# Editing a nanobody against ribonuclease D

This site on ribonuclease D poses a problem of mixed chemistry. A tryptophan, two valines and a leucine offer nonpolar surface, while charged side chains nearby need either water or a polar partner. A binder has to accommodate both across a patch of helices and loops.

The target, from Hyphomicrobiales: MRRGVDRDPATLPKLDKPRGNGNTGATVELLKVLLRMTSEKHAVASKVIATVDDLEQIAADDEADVAAMHGWRRELFGESALALKHGKLALAIEKGRVIGTERK

The starting nanobody (VHH): QVQLQESGGGLVQPGGSLRLSCAASGSTSTIDYMGWYRQAPGKQREPVAISHISGFTIYAEPVKGRFTISRDNAQNKVYLQMNSLKPEDTAVYYCWLEYENPRKHSWGQGTQVTVSS

In silico complex, binder last:
């Protein structure tokens, strides 16, 4: 296994994200805000909860099989991420803090 | 192959305390996470408390302030001190560990905790 094989062409379409789903860019930015809020609330580094690649996959697929959608990471973040994606949770600013508020 | 051995479960009255212990043996690499999940009858297994080897901890909201996780990194042991127990805490408690790279986890066999008059 050499350096060039870090991009095994048989396993992944590469680092290029699916460009045909351009709607997910803004969704990913909202997910990043939610992740930061979660990280600060629990005093846990964002990267141990979810990576940007996890967020991109979640934005594209409710059934994404990433670490952020299982176990304790799902309890802290993944359930809220789906709620945000589907408009059941909104992010707002209240008294200088970003908060989550339920919708519908 | 790593093995997890839990102990400390049992029957206790509401308001009581129990201390769960778990020892991991056979690990050849650093265990990044150790912790506890639980499964009540008819419910999905859910996280209770997680301890990362760097020292940070995570608690499920229903147990914050009542449960305390601790770990002995040198001996690969994890503990759960459960105070102010409620009937809702009745479940099988599973010791759990996870390696970050490659990401892999293991479960213990579980120990029953019953909180009832």

Residues are numbered sequentially along each chain, not by an antibody scheme. All structures and binding effects here come from a computer model, not from measurement.

At the start, the binder meets target Trp72 with Tyr33 in CDR1, Ile50 and Ile58 in CDR2, Trp96 in CDR3, and the framework residues Tyr37 and Pro47. The CDRs are the nanobody's three variable loops. Each variant is built on and compared with the reference, the best design so far, which is initially the starting nanobody.

## Variant 1: K104D

This edit reverses the charge of the binder's Lys104, a CDR3 residue with no lasting target contact. It is predicted to impair binding severely. The model cannot place the variant reliably, and the contacts do not explain why.

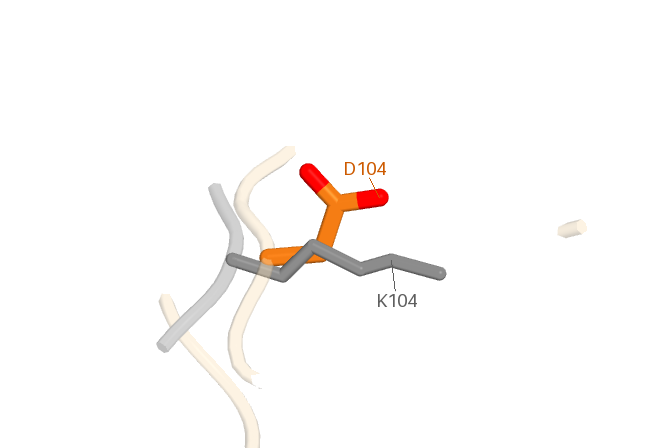
K104D, with the old side chain gray and the new one orange; target residues, blue in other close-ups, are too distant to be drawn. In every panel, a dashed line is a polar contact in that particular model; the text goes by what most predictions agree on, which may be fewer bonds.

## Variant 2: Y33E+W96V

The binder's Tyr33 and Trp96 both rest against target Trp72. With glutamate and valine in their places, the variant is a poorer predicted binder. No dependable complex emerges. Taking away two aromatic neighbours of the target's tryptophan may be responsible, but neither edit can be singled out.

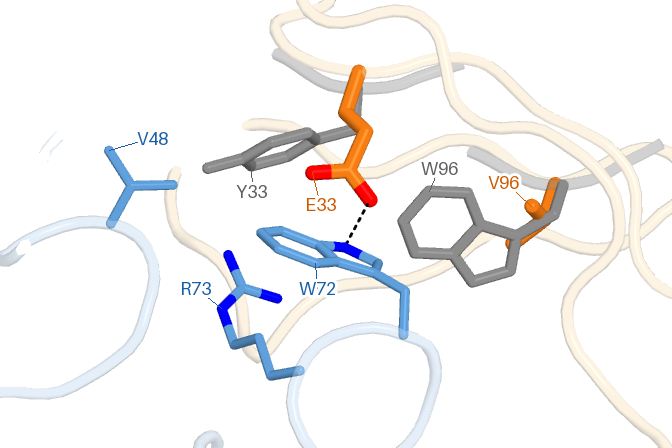
Y33E+W96V beside target Val48, Trp72 and Arg73.

## Variant 3: R103K

In CDR3, Arg103 touches target Ala67 and lies near the like charge of target Arg73. Changing it to lysine brings a large predicted loss. The binder's placement becomes uncertain, leaving no clear explanation for such a cost from an edit that preserves charge.

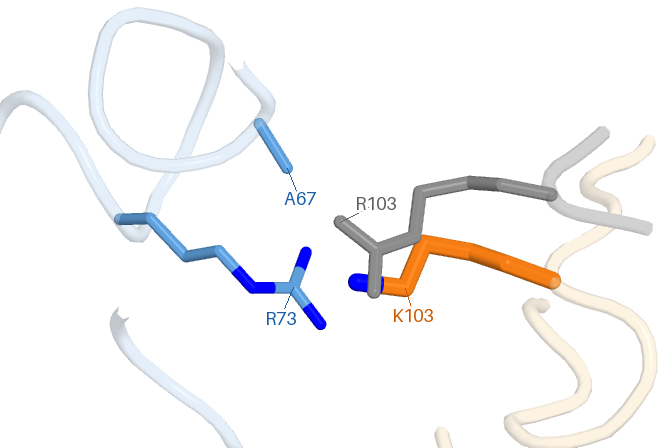
R103K with target Ala67 and Arg73.

## Variant 4: Y33M+E98Y

Methionine replaces the binder's Tyr33, a neighbour of target Trp72, and tyrosine replaces CDR3's Glu98, which forms a salt bridge with target Arg73. The modelled interaction gets much weaker. There is no trustworthy structure to inspect. Loss of the charge pair is a plausible cause, though both edits may contribute.

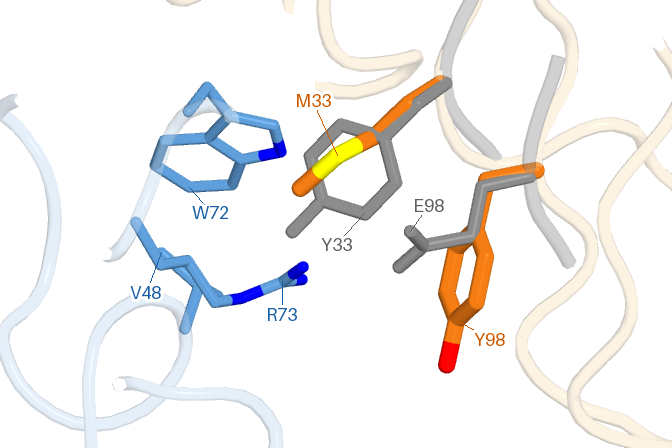
Y33M+E98Y laid onto the reference's pose, with target Val48, Trp72 and Arg73.

## Variant 5: Y33G

Glycine removes the side chain of CDR1's Tyr33, whose ring lies against target Trp72. The edit is predicted to improve binding, and this variant becomes the reference.

Gly33 has no persistent target contact, but two CDR2 residues gain partners: His52 meets target Val48, and Phe56 reaches target Trp72. The tyrosine's bulk may have kept CDR2 from settling closer, or glycine may free the backbone to adjust. A residue can touch the target and still stand in the way of a better fit.

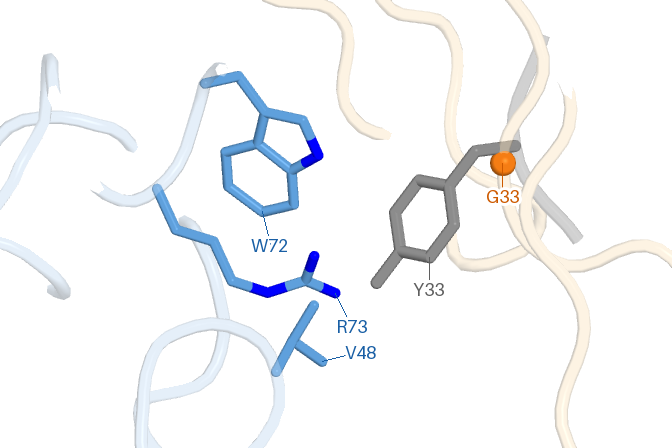
Y33G near target Val48, Trp72 and Arg73.

## Variant 6: E98N

The binder's Glu98, paired with target Arg73, becomes the shorter, neutral asparagine. This variant is predicted to bind far more weakly. Its geometry is unresolved, but because the edit stands alone, it suggests that glutamate's charge, reach or both matter opposite the arginine.

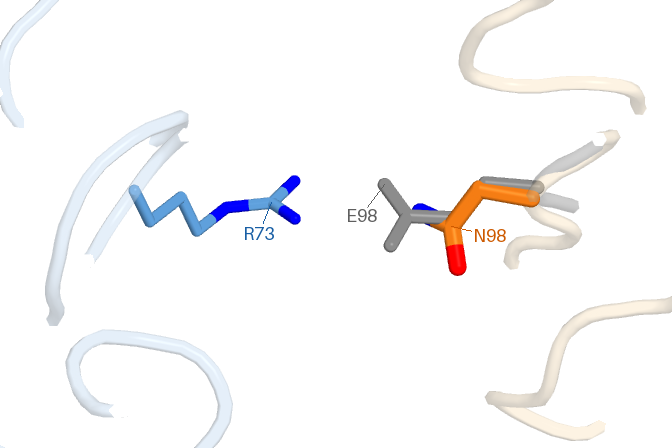
E98N laid onto the reference's pose, with target Arg73.

## Variant 7: F56I

Phe56 in CDR2 now spans target Val44, Val48 and Trp72. Substituting isoleucine makes a much poorer predicted binder, with no reliable docking arrangement. Isoleucine is also hydrophobic, but its short, branched side chain probably cannot cover the same surface as a flat ring.

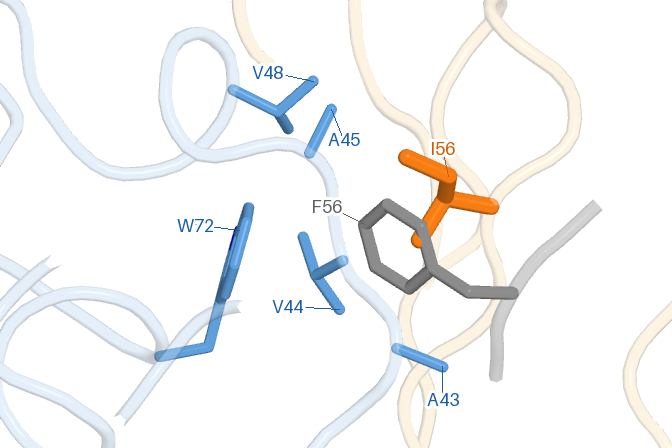
F56I among target Ala43, Val44, Ala45, Val48 and Trp72.

## Variant 8: F56W+W96Y

Two binder aromatics change size. Phe56, against target Val44, Val48 and Trp72, grows to tryptophan, while Trp96, also against target Trp72, shrinks to tyrosine. The result is a large predicted loss, and the model finds no convincing pose. Ring shape may matter at either position or both.

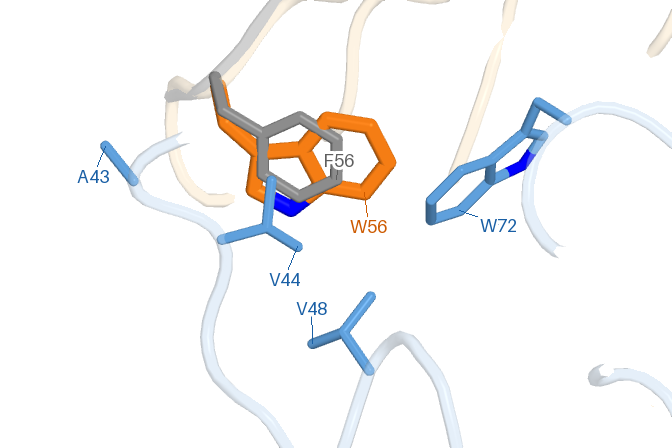
F56W laid onto the reference's pose, with target Ala43, Val44, Val48 and Trp72.

## Variant 9: I50F+I58M

Both of these CDR2 isoleucines contact target Trp72, and Ile58 also touches target Leu76. Phenylalanine at 50 with methionine at 58 is predicted to impair binding greatly. The new contacts cannot be read with confidence. A bulkier ring could crowd the target's tryptophan, or flexible methionine could fit less snugly.

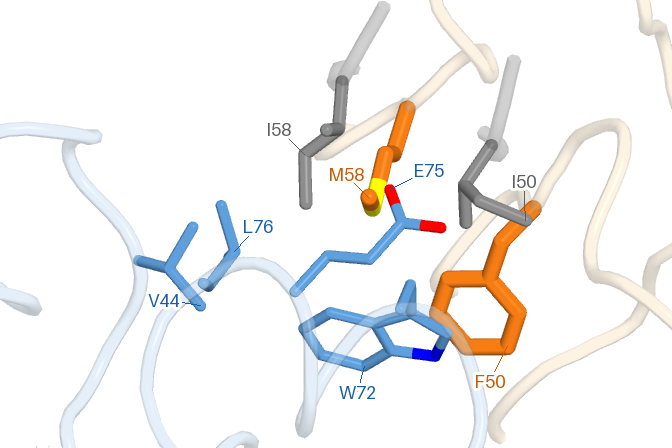
I50F+I58M with target Val44, Trp72, Glu75 and Leu76.

## Variant 10: K104D

The binder's Lys104, still without a regular target partner, becomes aspartate, this time alongside Gly33. The modelled interaction gets stronger, so the reference now carries Y33G+K104D.

Asp104 makes no consistent contact either, so the effect is presumably indirect, perhaps through CDR3 shape or overall charge. The same edit causes a large predicted loss in the starting nanobody: an outcome belongs to the sequence in which it is tested.

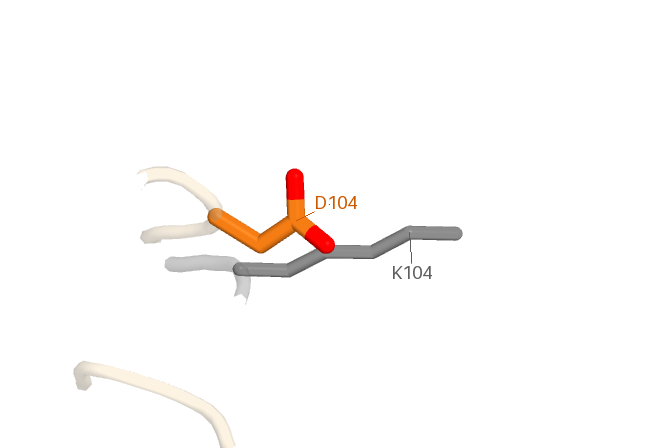
K104D, with no target residue near enough to be drawn.

## Variant 11: I50G

Ile50 in CDR2, which sits against target Trp72, is cut back to glycine. Predicted binding becomes much weaker, and the complex is poorly defined. Unlike the binder's Tyr33, this side chain seems to supply support that its neighbours cannot make up.

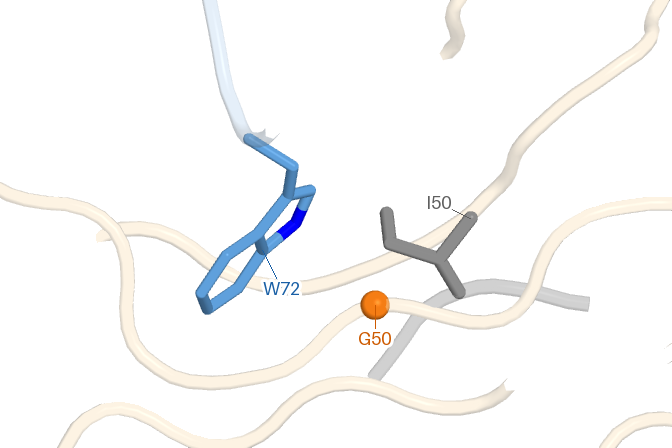
I50G next to target Trp72.

## Variant 12: F56Y+P102G

The binder's Phe56, lying across target Val44, Val48 and Trp72, gains a hydroxyl, while CDR3's Pro102, beside target Ala67, becomes glycine. Together they make a far poorer predicted binder.

Tyr56 touches target Val44, Ala45 and Val48 but no longer Trp72. Gly102 only grazes target Ala67 and Arg73, and the binder's Arg103 loses target Ala67. A displaced ring and a looser CDR3 could each contribute.

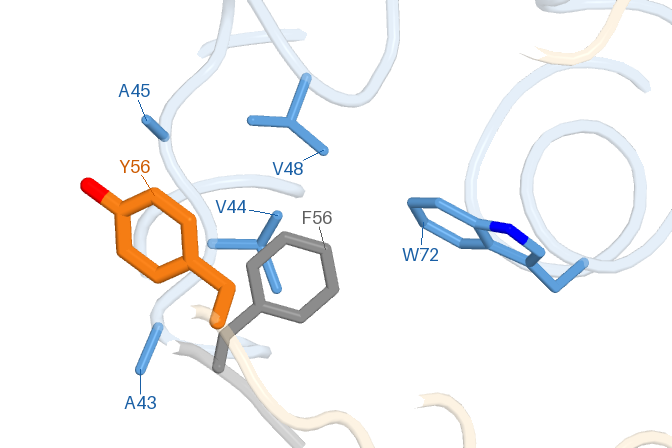
F56Y with target Ala43, Val44, Ala45, Val48 and Trp72.

## Variant 13: I58L

In this reference, CDR2's Ile58 contacts target Val44, Trp72 and Leu76. Its isomer leucine leaves predicted binding about the same, and the edit is not kept. Leu58 retains target Trp72 and Leu76 but gives up Val44, suggesting that this last contact is dispensable here.

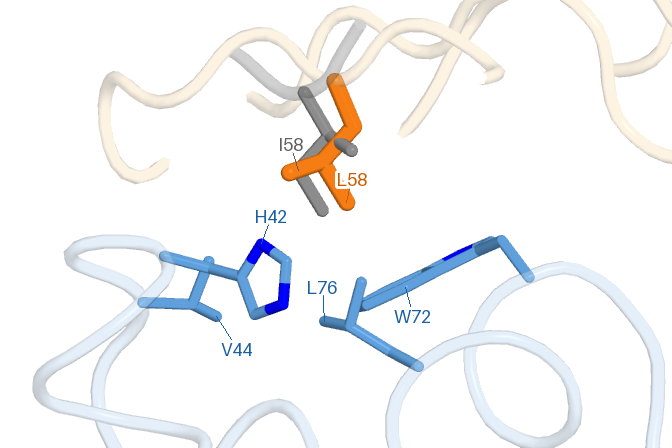
I58L near target His42, Val44, Trp72 and Leu76.

## Variant 14: F56W+W96F

Tryptophan replaces the binder's Phe56, which covers target Val44, Val48 and Trp72, and phenylalanine replaces its Trp96, another neighbour of target Trp72. A large predicted loss follows.

The binder shifts. Trp56 keeps the same partners, but Phe96 has no stable hold on the target. Binder Glu98 gains a hydrogen bond to target Trp72, and binder Pro102 meets target Arg73. These additions apparently fail to offset the altered fit, for which either edit could be responsible.

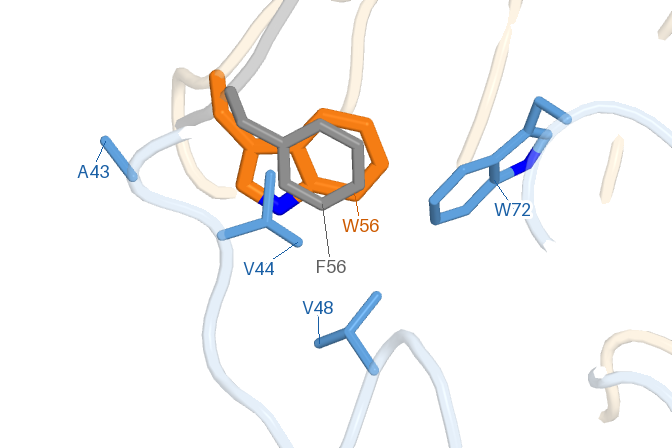
F56W with target Ala43, Val44, Val48 and Trp72, the old binder laid onto the new pose.

## Variant 15: R103S

The binder's Arg103 now lies against target Asp65 and Ala67, forming a salt bridge with that aspartate and a hydrogen bond to its backbone. With serine instead, predicted binding is essentially unchanged, and the reference stays. Ser103 maintains none of these contacts. Their net worth may be small, since pairing charges costs them some hydration and restrains a flexible side chain.

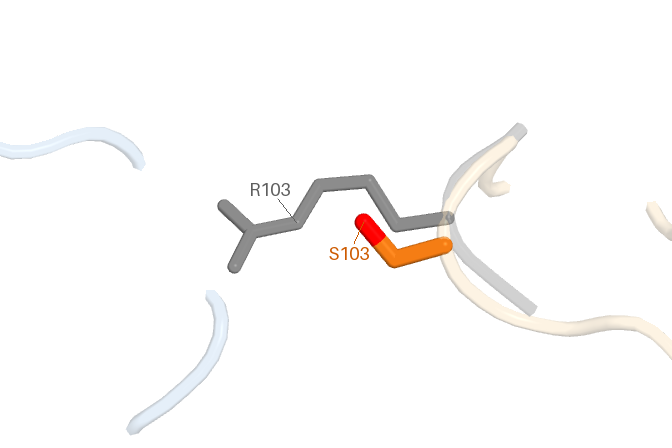
R103S, the old binder laid onto the new pose, with no target residue close enough to be drawn.

## Variant 16: F56L+R103Y

Leucine replaces the binder's Phe56 opposite target Val44, Val48 and Trp72, and tyrosine replaces its Arg103 opposite target Asp65 and Ala67. The variant is predicted to bind much more weakly, and its orientation is uncertain. Given F56I, the missing ring is a reasonable suspect, though a bulky tyrosine could add its own cost.

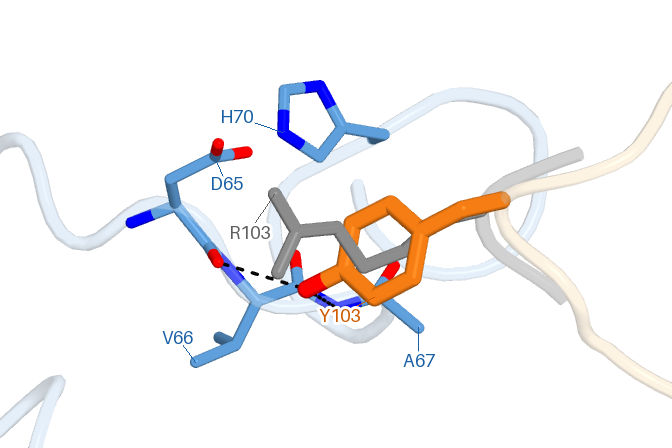
R103Y with target Asp65, Val66, Ala67 and His70.

## Variant 17: I58L+P102D

The binder's Ile58, touching target Val44, Trp72 and Leu76, becomes leucine, and its Pro102, touching target Ala67, becomes aspartate. The pair is predicted to impair binding.

Leu58 again keeps target Trp72 and Leu76. Asp102 forms a salt bridge with target Arg73, while binder Arg103 loses target Ala67. Because I58L alone is neutral, P102D is the likelier cause: proline's restraint on the loop may be worth more than an extra charge pair.

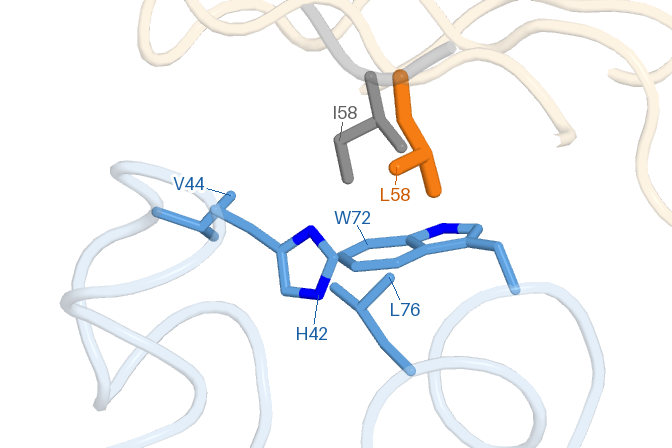
I58L beside target His42, Val44, Trp72 and Leu76.

## Variant 18: F56L

Here the only edit puts leucine in place of the binder's Phe56, the ring against target Val44, Val48 and Trp72. The modelled interaction gets far weaker. Leu56 touches target His42, Val44 and Trp72 but misses Val48. It probably lacks the breadth to fill this patch as phenylalanine does.

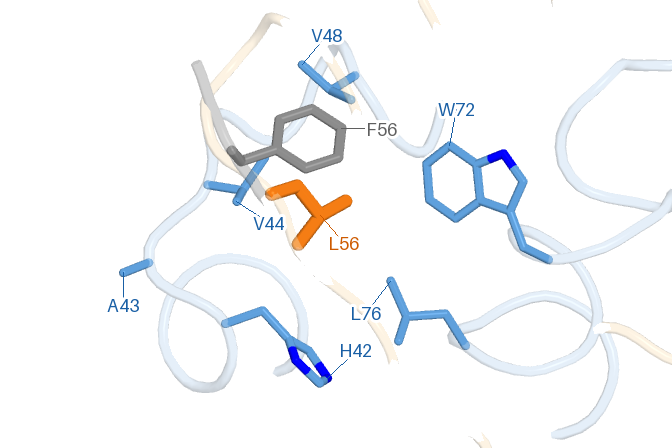
F56L among target His42, Ala43, Val44, Val48, Trp72 and Leu76.

## Variant 19: D32N+R103K

Asp32 in CDR1, with no sustained target contact, becomes neutral asparagine. Arg103 in CDR3, engaged with target Asp65 and Ala67, becomes lysine. The combination gives a predicted gain and becomes the reference.

Asn32 also lacks a steady partner. Lys103 keeps the hydrogen bond to the backbone of target Asp65 and the contact with target Ala67, but not the salt bridge. These contacts do not account for the gain, and neither edit can be credited alone. R103K, so costly in the starting nanobody, is at least tolerated in this setting.

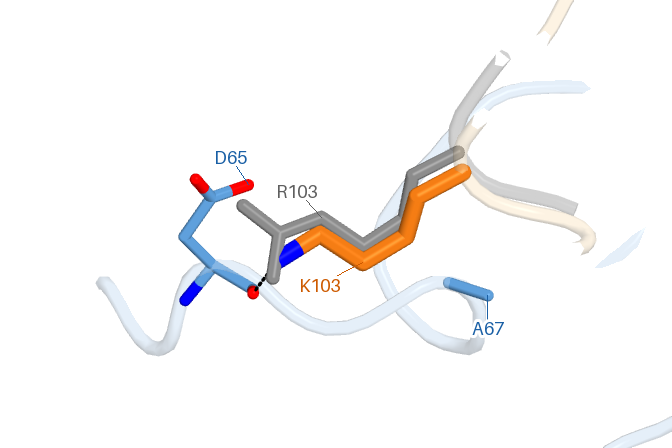
R103K with target Asp65 and Ala67.

## The final design: D32N+Y33G+R103K+K104D

The best design overall is variant 19: QVQLQESGGGLVQPGGSLRLSCAASGSTSTINGMGWYRQAPGKQREPVAISHISGFTIYAEPVKGRFTISRDNAQNKVYLQMNSLKPEDTAVYYCWLEYENPKDHSWGQGTQVTVSS

It is predicted to bind far more tightly than the starting nanobody, although confidence in its modelled interface is only moderate.

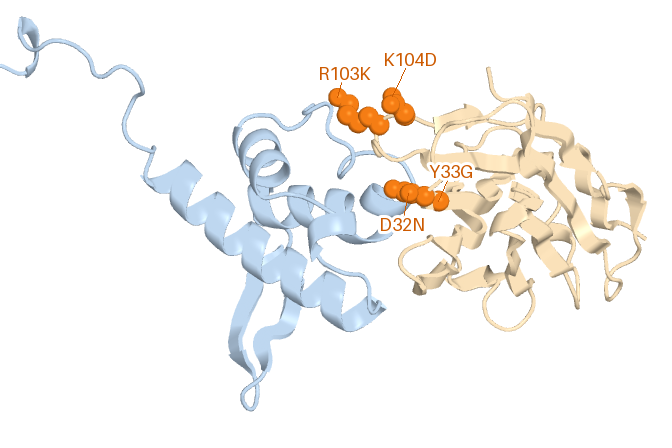
The whole final complex, with the target pale blue, the binder pale orange and the side chains that differ from the start as orange spheres.

## What this target wants from a binder

The predictions favor a closely fitted nonpolar surround for target Trp72, built from the binder's Ile50, Phe56, Ile58 and Trp96. Phenylalanine at 56 also covers target Val44 and Val48. Isoleucine or leucine there causes a large predicted loss, as do tyrosine and tryptophan, though those appear only with other edits. Isoleucine is favored at 50, while 58 accepts isoleucine or leucine. Trp96 looks worth keeping, on the evidence of paired edits only. Glycine is favored over tyrosine at 33, apparently letting CDR2 close in. The binder's Tyr37, Pro47 and His52 also line the interface, but their preferences are untested.

At the polar edge, the predictions favor glutamate at binder position 98, facing target Arg73, and probably proline at 102, against target Ala67. Lys103 and Asp104 suit the final binder, but their value depends on the surrounding sequence.

The changes to avoid are reshaping Phe56, stripping Ile50 and giving up Glu98. Salt bridges deserve individual judgment: in these models, the one from binder position 98 appears important, the one from 103 appears dispensable, and a new one from 102 comes with a predicted loss.